The target is an ELMO domain-containing protein from asterids, and the sequence shown may be one domain of it. All structures and binding changes here are predictions of a computational model, not experimental observations.

Target sequence: MDVSYDSTNSEHQAALRALWDSAFPGEELHDLISEQWKEMGWQGKDPSTDFRGGGFISLENLLYFSKNYPKSFQDLLLKREGNRSMWEYPFAVAGVNITFMLIQMLDLEAVKPQRLVGATFLKFLADNESAFDLLYCIAFKLMDHQWLSMRASYMDFNTVMKATRRQLEKELVLEDVKRLEDLPSYSLLIHY

Starting nanobody: QVQLQESGGGLVQAGGSLRLSCAASGTTVSDNAMGWYRQAPGKERELVASINIDGGTIYADSVKGRFTISRDNAKNTVYLQMNSLKPEDTAVYYCAVSRIGSFLPEFAAQYWGQGTQVTVSS

Here is the predicted structure of the unmutated complex.
């Protein structure tokens, strides 16, 4: 669960290249360390540094998103929707932050969940091995929706993330939510 | 074990300057995104400034032009130079290190210092 990116691991290297390829089809990445990564919203030349500290799962989350919901992924990457400020959140770093927010919200580093939200999520995971990845996609779309509704700017990022977490916690405990596709915010992921 | 030790806070008159220091042990400041947050009484903690691995910096609008974040890799220390201080800068200032390398968002902050009080009197 807390796997770190290992720059000597060829599978990790291939995963990182696959992320670039899915984000920018037809554009060649010159090197795994490249200024090109800033086009995706990384703040440096080496995204592997952002998958340290057990963060490899966030690379997997991004890959799942790009493969399974490519239109929504591209809409977020390119900021196609909404009336936006001049100072937007960086896509890729926001994606890593959503991973850590979900891990904290669900208390996944504990032996067993001490909160209803975490216990509810484990029930969804028992029925869907991709439950964390699906929740990630929903959370990212909800964060962007909150960002637009709050007319947020870059320095509001933490406020938007906290609002996103509170909304997800509320939705996960609704009586009529029996699976992740029942979350009200799921509609944000599957609509154009 | 990672530890962050803030120093340099205190009482200063409006218009004055302070330099905060954050000495790190158990981690290397050049290998991490580092940042300064502050929390005024009754308010939420807010990002003041951050510096990423490549040296890129980010500042809150309220402090741009007055505050400068920097680091000294040889001393393994991050600084916040605070000039033209205002009473609204009064807060406890916290140093933080991110578990990731590019951006210091609150959810990715892995270790926090204990804080140092800055009080700006009129």
């Amino acid at each position: 669960m807390d796997v770190s990116y290992d720059s000597t691991n060829s599978e990790h290297q291939a995963a990182l290249r696959a992320l670039w390829d899915s984000a920018f089809p037809g554009e060649e990445l010159h090197d795994l360390i490249s200024e090109q990564w800033k086009e995706m919203g990384w703040q440096g030349k080496d995204p592997s540094t952002d998958f340290r500290g057990g963060g490899f799962i966030s690379l997997e989350n991004l890959l799942y998103f790009s493969k399974n919901y490519p239109k929504s992924f591209q809409d977020l990457l390119l900021k196609r929707e909404g009336n936006r400020s001049m100072w937007e959140y960086p896509f890729a770093v926001a994606g890593v932050n959503i991973t850590f927010m979900l891990i904290q919200m669900l208390d996944l580093e504990a032996v067993k969940p001490q909160r209803l939200v975490g216990a509810t999520f484990l029930k969804f995971l028992a029925d869907n091995e991709s439950a964390f990845d699906l929740l990630y996609c929903i959370a990212f779309k909800l964060m962007d929706h909150q960002w637009l509704s709050m007319r947020a700017s870059y320095m509001d990022f933490n406020t938007v993330m906290k609002a996103t977490r509170r909304q997800l916690e509320k939705e996960l405990v609704l009586e009529d939510v029996k699976r992740l596709e029942d979350l009200p915010s799921y509609s944000l992921l599957i609509h154009y | 074990q990672v530890q962050l030790q803030e120093s340099g806070g205190g009482l200063v008159q409006a218009g004055g300057s302070l330099r905060l220091s954050c000495a790190a042990s158990g981690t290397t400041v050049s290998d991490n995104a580092m940042g300064w947050y502050r929390q005024a009484p009754g308010k939420e903690r807010e990002l003041v400034a951050s510096i990423n691995i490549d040296g890129g910096t980010i500042y809150a609008d309220s402090v741009k032009g007055r505050f400068t974040i920097s680091r000294d890799n040889a001393k393994n220390t991050v600084y916040l130079q605070m000039n033209s201080l205002k009473p609204e800068d009064t807060a406890v200032y916290y140093c933080a290190v991110s578990r990731i390398g590019s951006f210091l968002p609150e959810f990715a902050a892995q270790y926090w210092g204990q804080g140092t009080q800055v009080t700006v009197s009129s």

The starting design is a 122-residue VHH that the model cannot place reliably on the target, so none of its contacts can be assigned. It serves as the first working design, against which mutants are compared until one replaces it. Residues are numbered sequentially along each chain, not by an antibody scheme, and all swaps are in the binder.

## Mutant 1: R99Y, F107L, A108L

These CDR3 swaps remove a positive charge, trade an aromatic ring for leucine and enlarge an alanine, all at residues without known partners. Predicted affinity decreases. The mutant also lacks a dependable pose, so contacts cannot explain the loss.

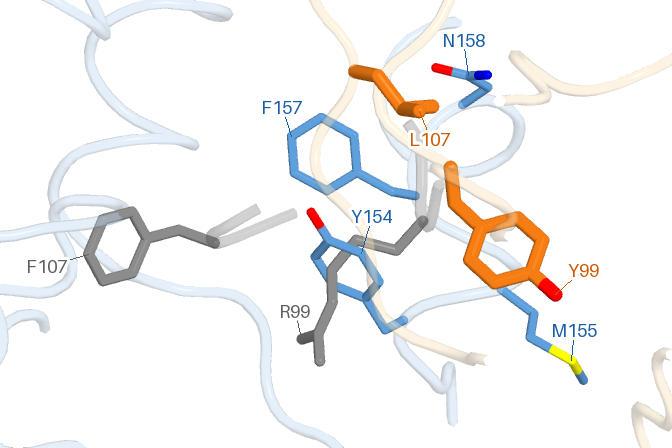
R99Y and F107L with target Tyr154, Met155, Phe157 and Asn158, the old binder overlaid on the new pose (old side chains gray, new ones orange, target residues blue). These views use one predicted model apiece and draw its polar contacts as dashes; the text counts only contacts that most of the models share.

## Mutant 2: R99Q, F103L, F107Y

Again in CDR3, Arg99 becomes neutral, Phe103 becomes aliphatic and Phe107 gains a hydroxyl. The mutant underperforms in silico, and its position on the target remains uncertain.

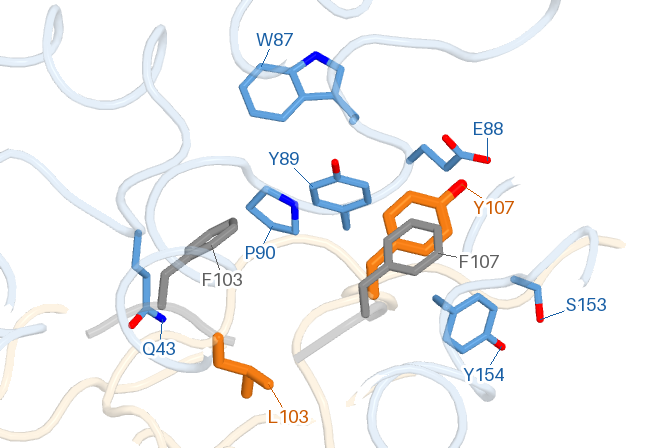
F107Y and F103L with target Gln43, Trp87, Pro90 and Tyr154, the old binder overlaid on the new pose.

## Mutant 3: I100F, F103L

This pair effectively moves an aromatic ring from position 103 to position 100 of CDR3. It is expected to reduce affinity, and no trustworthy binding mode emerges.

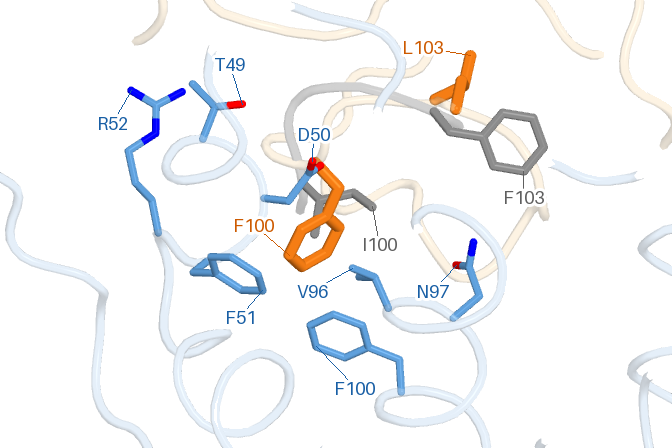
I100F and F103L with target Asp50, Arg52, Val96 and Phe100.

## Mutant 4: I53P, I58V

Two CDR2 isoleucines give way to a backbone-constraining proline and a shorter valine. The combination is predicted to be harmful, with no settled pose to show why.

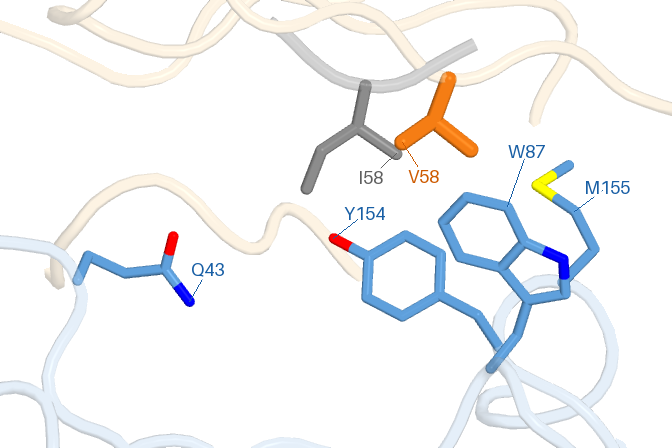
I58V with target Gln43, Trp87, Tyr154 and Met155.

## Mutant 5: I100K, G101Y

CDR3 receives a positive charge in place of Ile100 and a bulky ring in place of the flexible Gly101. Predicted affinity decreases, and the binder's placement is still unresolved.

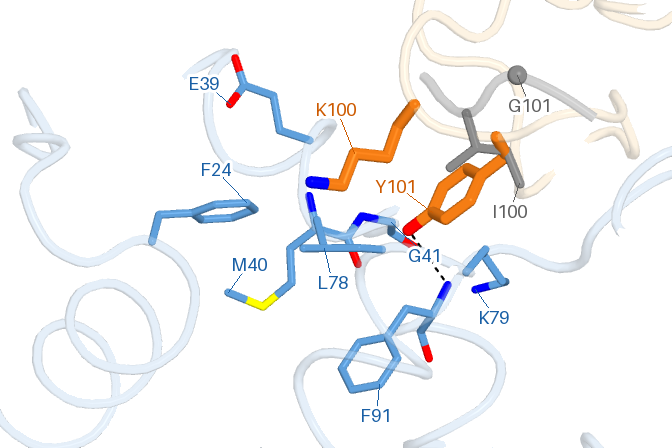
I100K and G101Y with target Phe24, Glu39, Met40 and Phe91, the old binder overlaid on the new pose.

## Mutant 6: G101E, F107Y

Gly101 takes an acidic side chain and Phe107 becomes tyrosine, making CDR3 more polar. This mutant underperforms in silico and yields no reliable contacts.

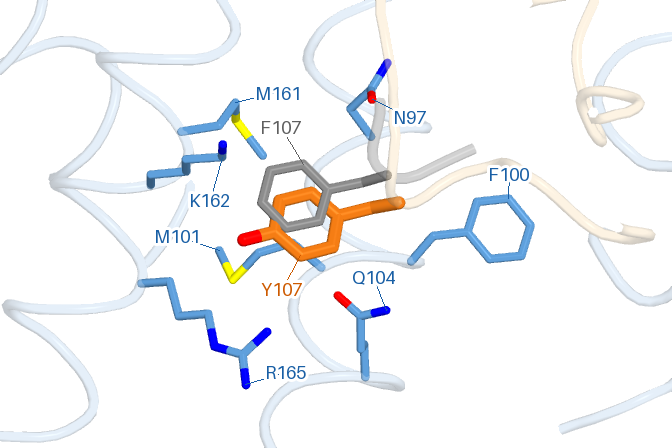
F107Y with target Asn97, Phe100, Met101 and Gln104.

## Mutant 7: R99T, E106D

Both swaps shorten charged CDR3 residues, removing the charge at 99 and keeping it at 106. They are expected to reduce affinity. The model again settles on no particular pose.

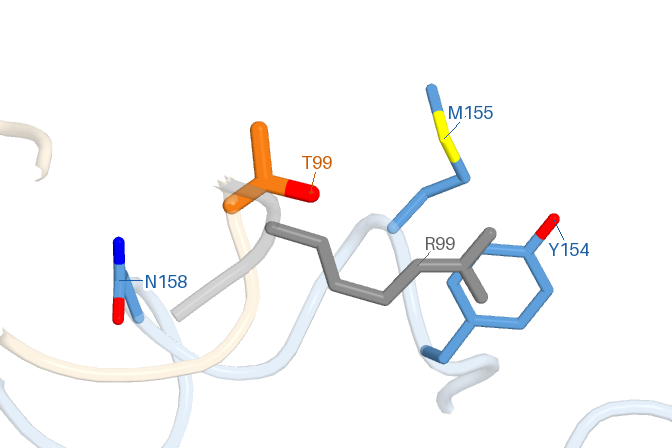
R99T with target Tyr154, Met155 and Asn158, the old binder overlaid on the new pose.

## Mutant 8: N32W, D54N, S102K

One swap falls in each loop: a large aromatic in CDR1, a neutralized acid in CDR2 and a lysine in CDR3. Together they are predicted to be harmful, and the docking is too uncertain to interpret.

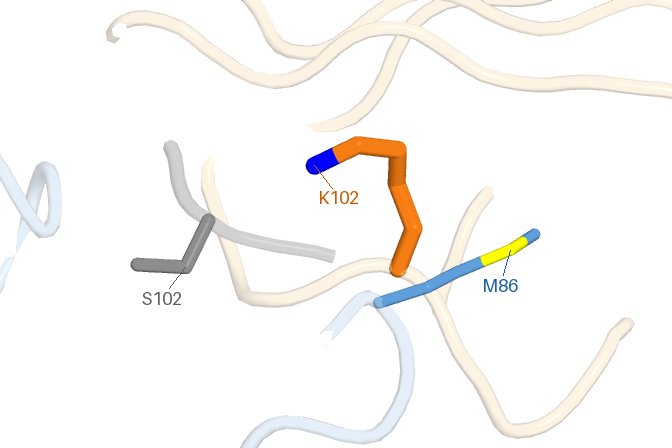
S102K with target Met86, the old binder overlaid on the new pose.

## Mutant 9: E106N, F107I

Neighbouring CDR3 residues lose a negative charge and an aromatic ring. Predicted affinity decreases, with no well-defined interface. The starting design remains the working design.

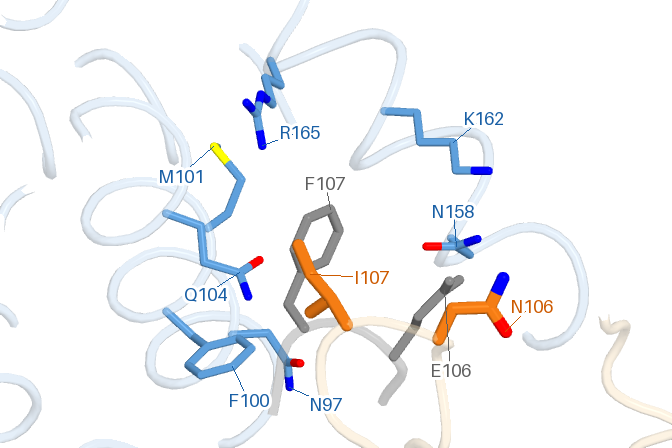
F107I and E106N with target Asn97, Phe100, Met101, Asn158 and Lys162.

## Mutant 10: P105S, F107V

In CDR3, serine replaces the rigid Pro105 and valine replaces Phe107, neither of which has an assignable partner. The modelled interface improves greatly, and this mutant becomes the working design.

The binder now has a defined pose. Its Ser105 rests against target Phe157. Its Val107 sits against Asn97, Phe100 and Met101 on a target helix, and its backbone hydrogen-bonds to target Gln104.

Removing proline frees the backbone, and a compact valine may let the loop lie close to the helix. Leucine, isoleucine and tyrosine at 107 appeared only in poorer mutants, but each kept Pro105 and carried other swaps. The gain therefore cannot be assigned to either position alone.

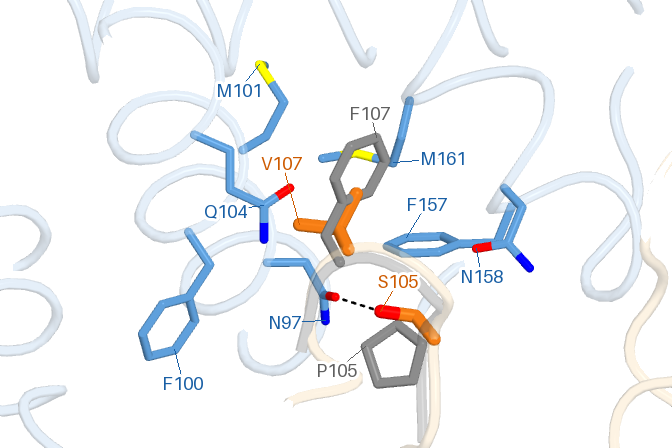
F107V and P105S with target Asn97, Phe100, Met101, Gln104 and Phe157.

## Mutant 11: G101R, E106L

In CDR3, the backbone of Gly101 hydrogen-bonds to the backbone of target Thr49 and to target Asp50, while Glu106 only grazes target Asn158. With arginine and leucine in their places, the modelled interface deteriorates sharply, and both swaps are discarded.

Binder Arg101 keeps the bond to Asp50 and leans on target Thr49 and Arg52, but it loses the backbone pairing and brings two positive charges together. The backbone bond from binder Asp31 to Arg52 also disappears. Binder Leu106 gains contact and a backbone hydrogen bond with Asn158. Crowding and repulsion near Arg52 are a plausible cause of the loss, although removing the acid at 106 may contribute.

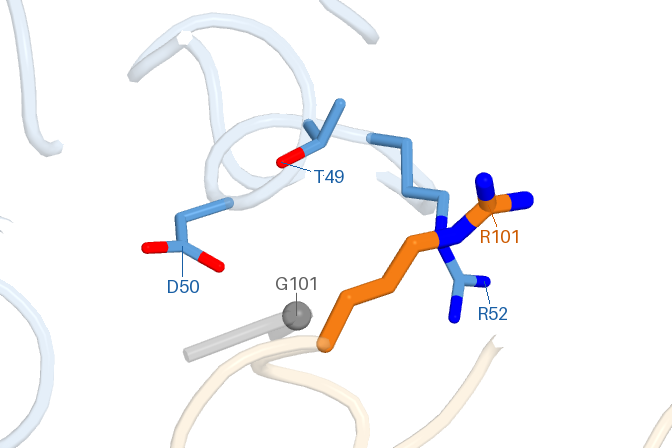
G101R with target Thr49, Asp50 and Arg52.

## Mutant 12: D54E, A108V

Both swaps enlarge residues at the margin of contact: Asp54 in CDR2 brushes target Gln43 and Gly44, and Ala108 in CDR3 only just reaches target Asn97. The pair is expected to enhance affinity and is carried forward.

Binder Glu54 lies against Gly44 and hydrogen-bonds to the backbone of target Lys45. Binder Val108 meets target Asn97 and Phe100, extending the patch begun by Val107. Each longer side chain appears to close a gap while preserving its chemistry, though their shares of the gain are unknown.

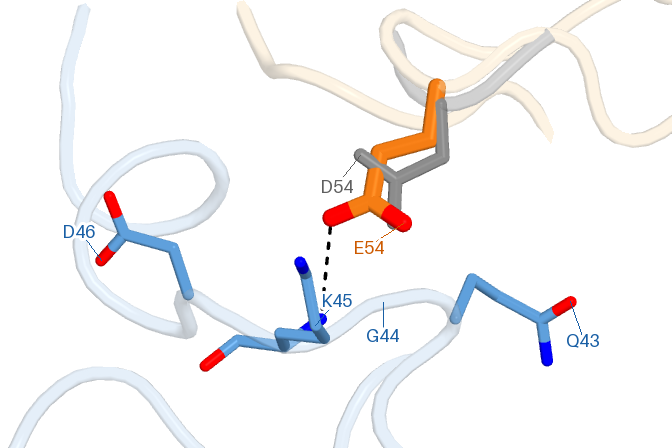
D54E with target Gln43, Gly44, Lys45 and Asp46.

## Mutant 13: N52T, I58N, F103M

In CDR2, Asn52 makes glancing contact with target Gln43, and Ile58 rests on target Tyr154. Phe103 in CDR3 has no persistent partner. The triple mutant outperforms the working design in silico and replaces it.

Binder Asn58 now contacts both Tyr154 and Met155 of the target, so this spot seems to tolerate a polar side chain. Thr52 remains marginal, and Met103 still lacks a stable contact. Elsewhere, binder Glu106 gains a hydrogen bond to target Asn158. A small reseating of the loops could account for the gain, but no single swap can be credited.

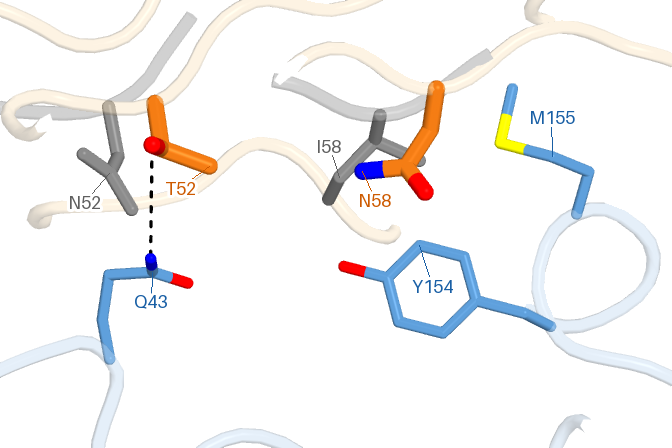
I58N and N52T with target Gln43, Tyr154 and Met155.

## Mutant 14: D31N, R99S

Asp31 in CDR1 hydrogen-bonds through its backbone to target Arg52, and Arg99 in CDR3 lies against target Phe100. Predicted affinity decreases when both become neutral, so the working design is unchanged.

Binder Asn31 retains the backbone bond. Ser99 contacts target Arg52 and forms hydrogen bonds with it and with the backbone of target Gly53. However, position 99 no longer covers Phe100, and binder Asn32 loses its hydrogen bond to Arg52. The new bonds apparently do not repay these losses, and removing a negative charge near Arg52 may add to the cost.

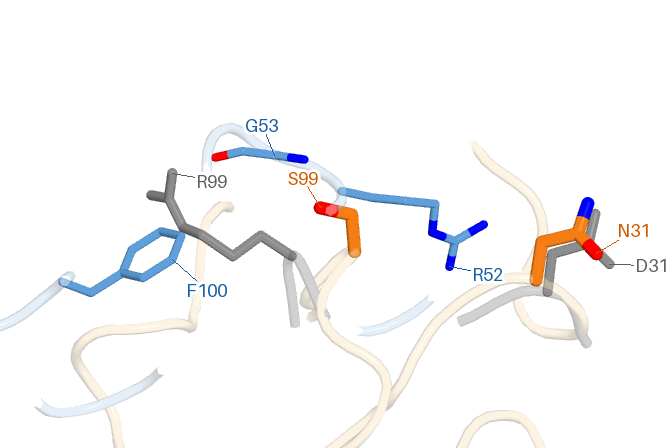
R99S and D31N with target Arg52, Gly53 and Phe100.

## Mutant 15: I100T, L104M

In CDR3, Ile100 contacts target Asp50 and Val96, while Leu104 nestles among target Pro90, Val93, Tyr154 and Phe157. The swaps are predicted to be harmless but bring no clear gain, and they are not kept.

Binder Met104 reaches the same four residues, as might be expected of a similarly sized hydrophobic side chain. Thr100 keeps Asp50, loses Val96 and gains a backbone hydrogen bond to target Arg52. These changes may roughly cancel.

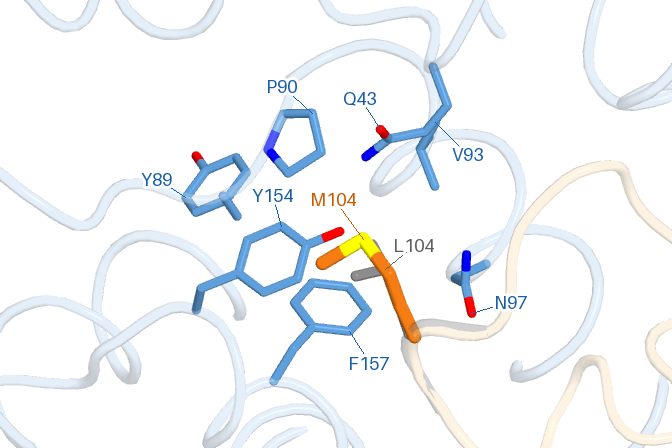
L104M with target Pro90, Val93, Tyr154 and Phe157.

## The final design

Mutant 13 is the best design overall, carrying N52T, D54E, I58N, F103M, P105S, F107V and A108V. It far outperforms the start in silico, and its interface is predicted with confidence.

Final sequence: QVQLQESGGGLVQAGGSLRLSCAASGTTVSDNAMGWYRQAPGKERELVASITIEGGTNYADSVKGRFTISRDNAKNTVYLQMNSLKPEDTAVYYCAVSRIGSMLSEVVAQYWGQGTQVTVSS

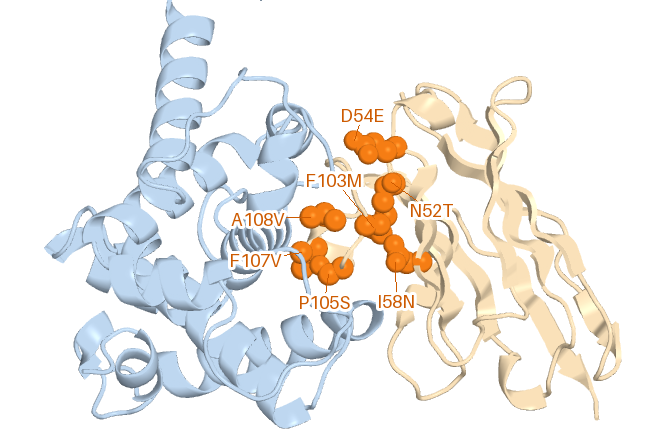
The whole final complex, with the target pale blue, the binder pale orange and side chains that differ from the start as orange spheres.

## What the predictions favor

CDR3 carries most of the modelled interface. The predictions favor leucine or methionine at binder position 104, among target Pro90, Val93, Tyr154 and Phe157. They also favor compact valines at 107 and 108 against the target helix bearing Asn97 and Phe100, with binder Arg99 also covering Phe100. Serine suits position 105, where it contacts target Phe157 and hydrogen-bonds to Asn97.

Acidic side chains suit the basic rim of the site. In the final model, binder Glu54 forms a salt bridge with target Lys38, Glu106 with Lys162, and framework Glu44 with Lys162 and Arg166. Binder Asn58 and framework Leu47 cover target Met155.

The target segment from Thr49 to Arg52 is held largely by hydrogen bonds from the binder's Gly101, Asp31 and Asn32. The predictions argue against a bulky or positive side chain at 101, against removing the charges at 31 and 99 together, and against retaining the Pro105 and Phe107 pair. Because every mutant combines swaps, these preferences for individual positions remain inferences.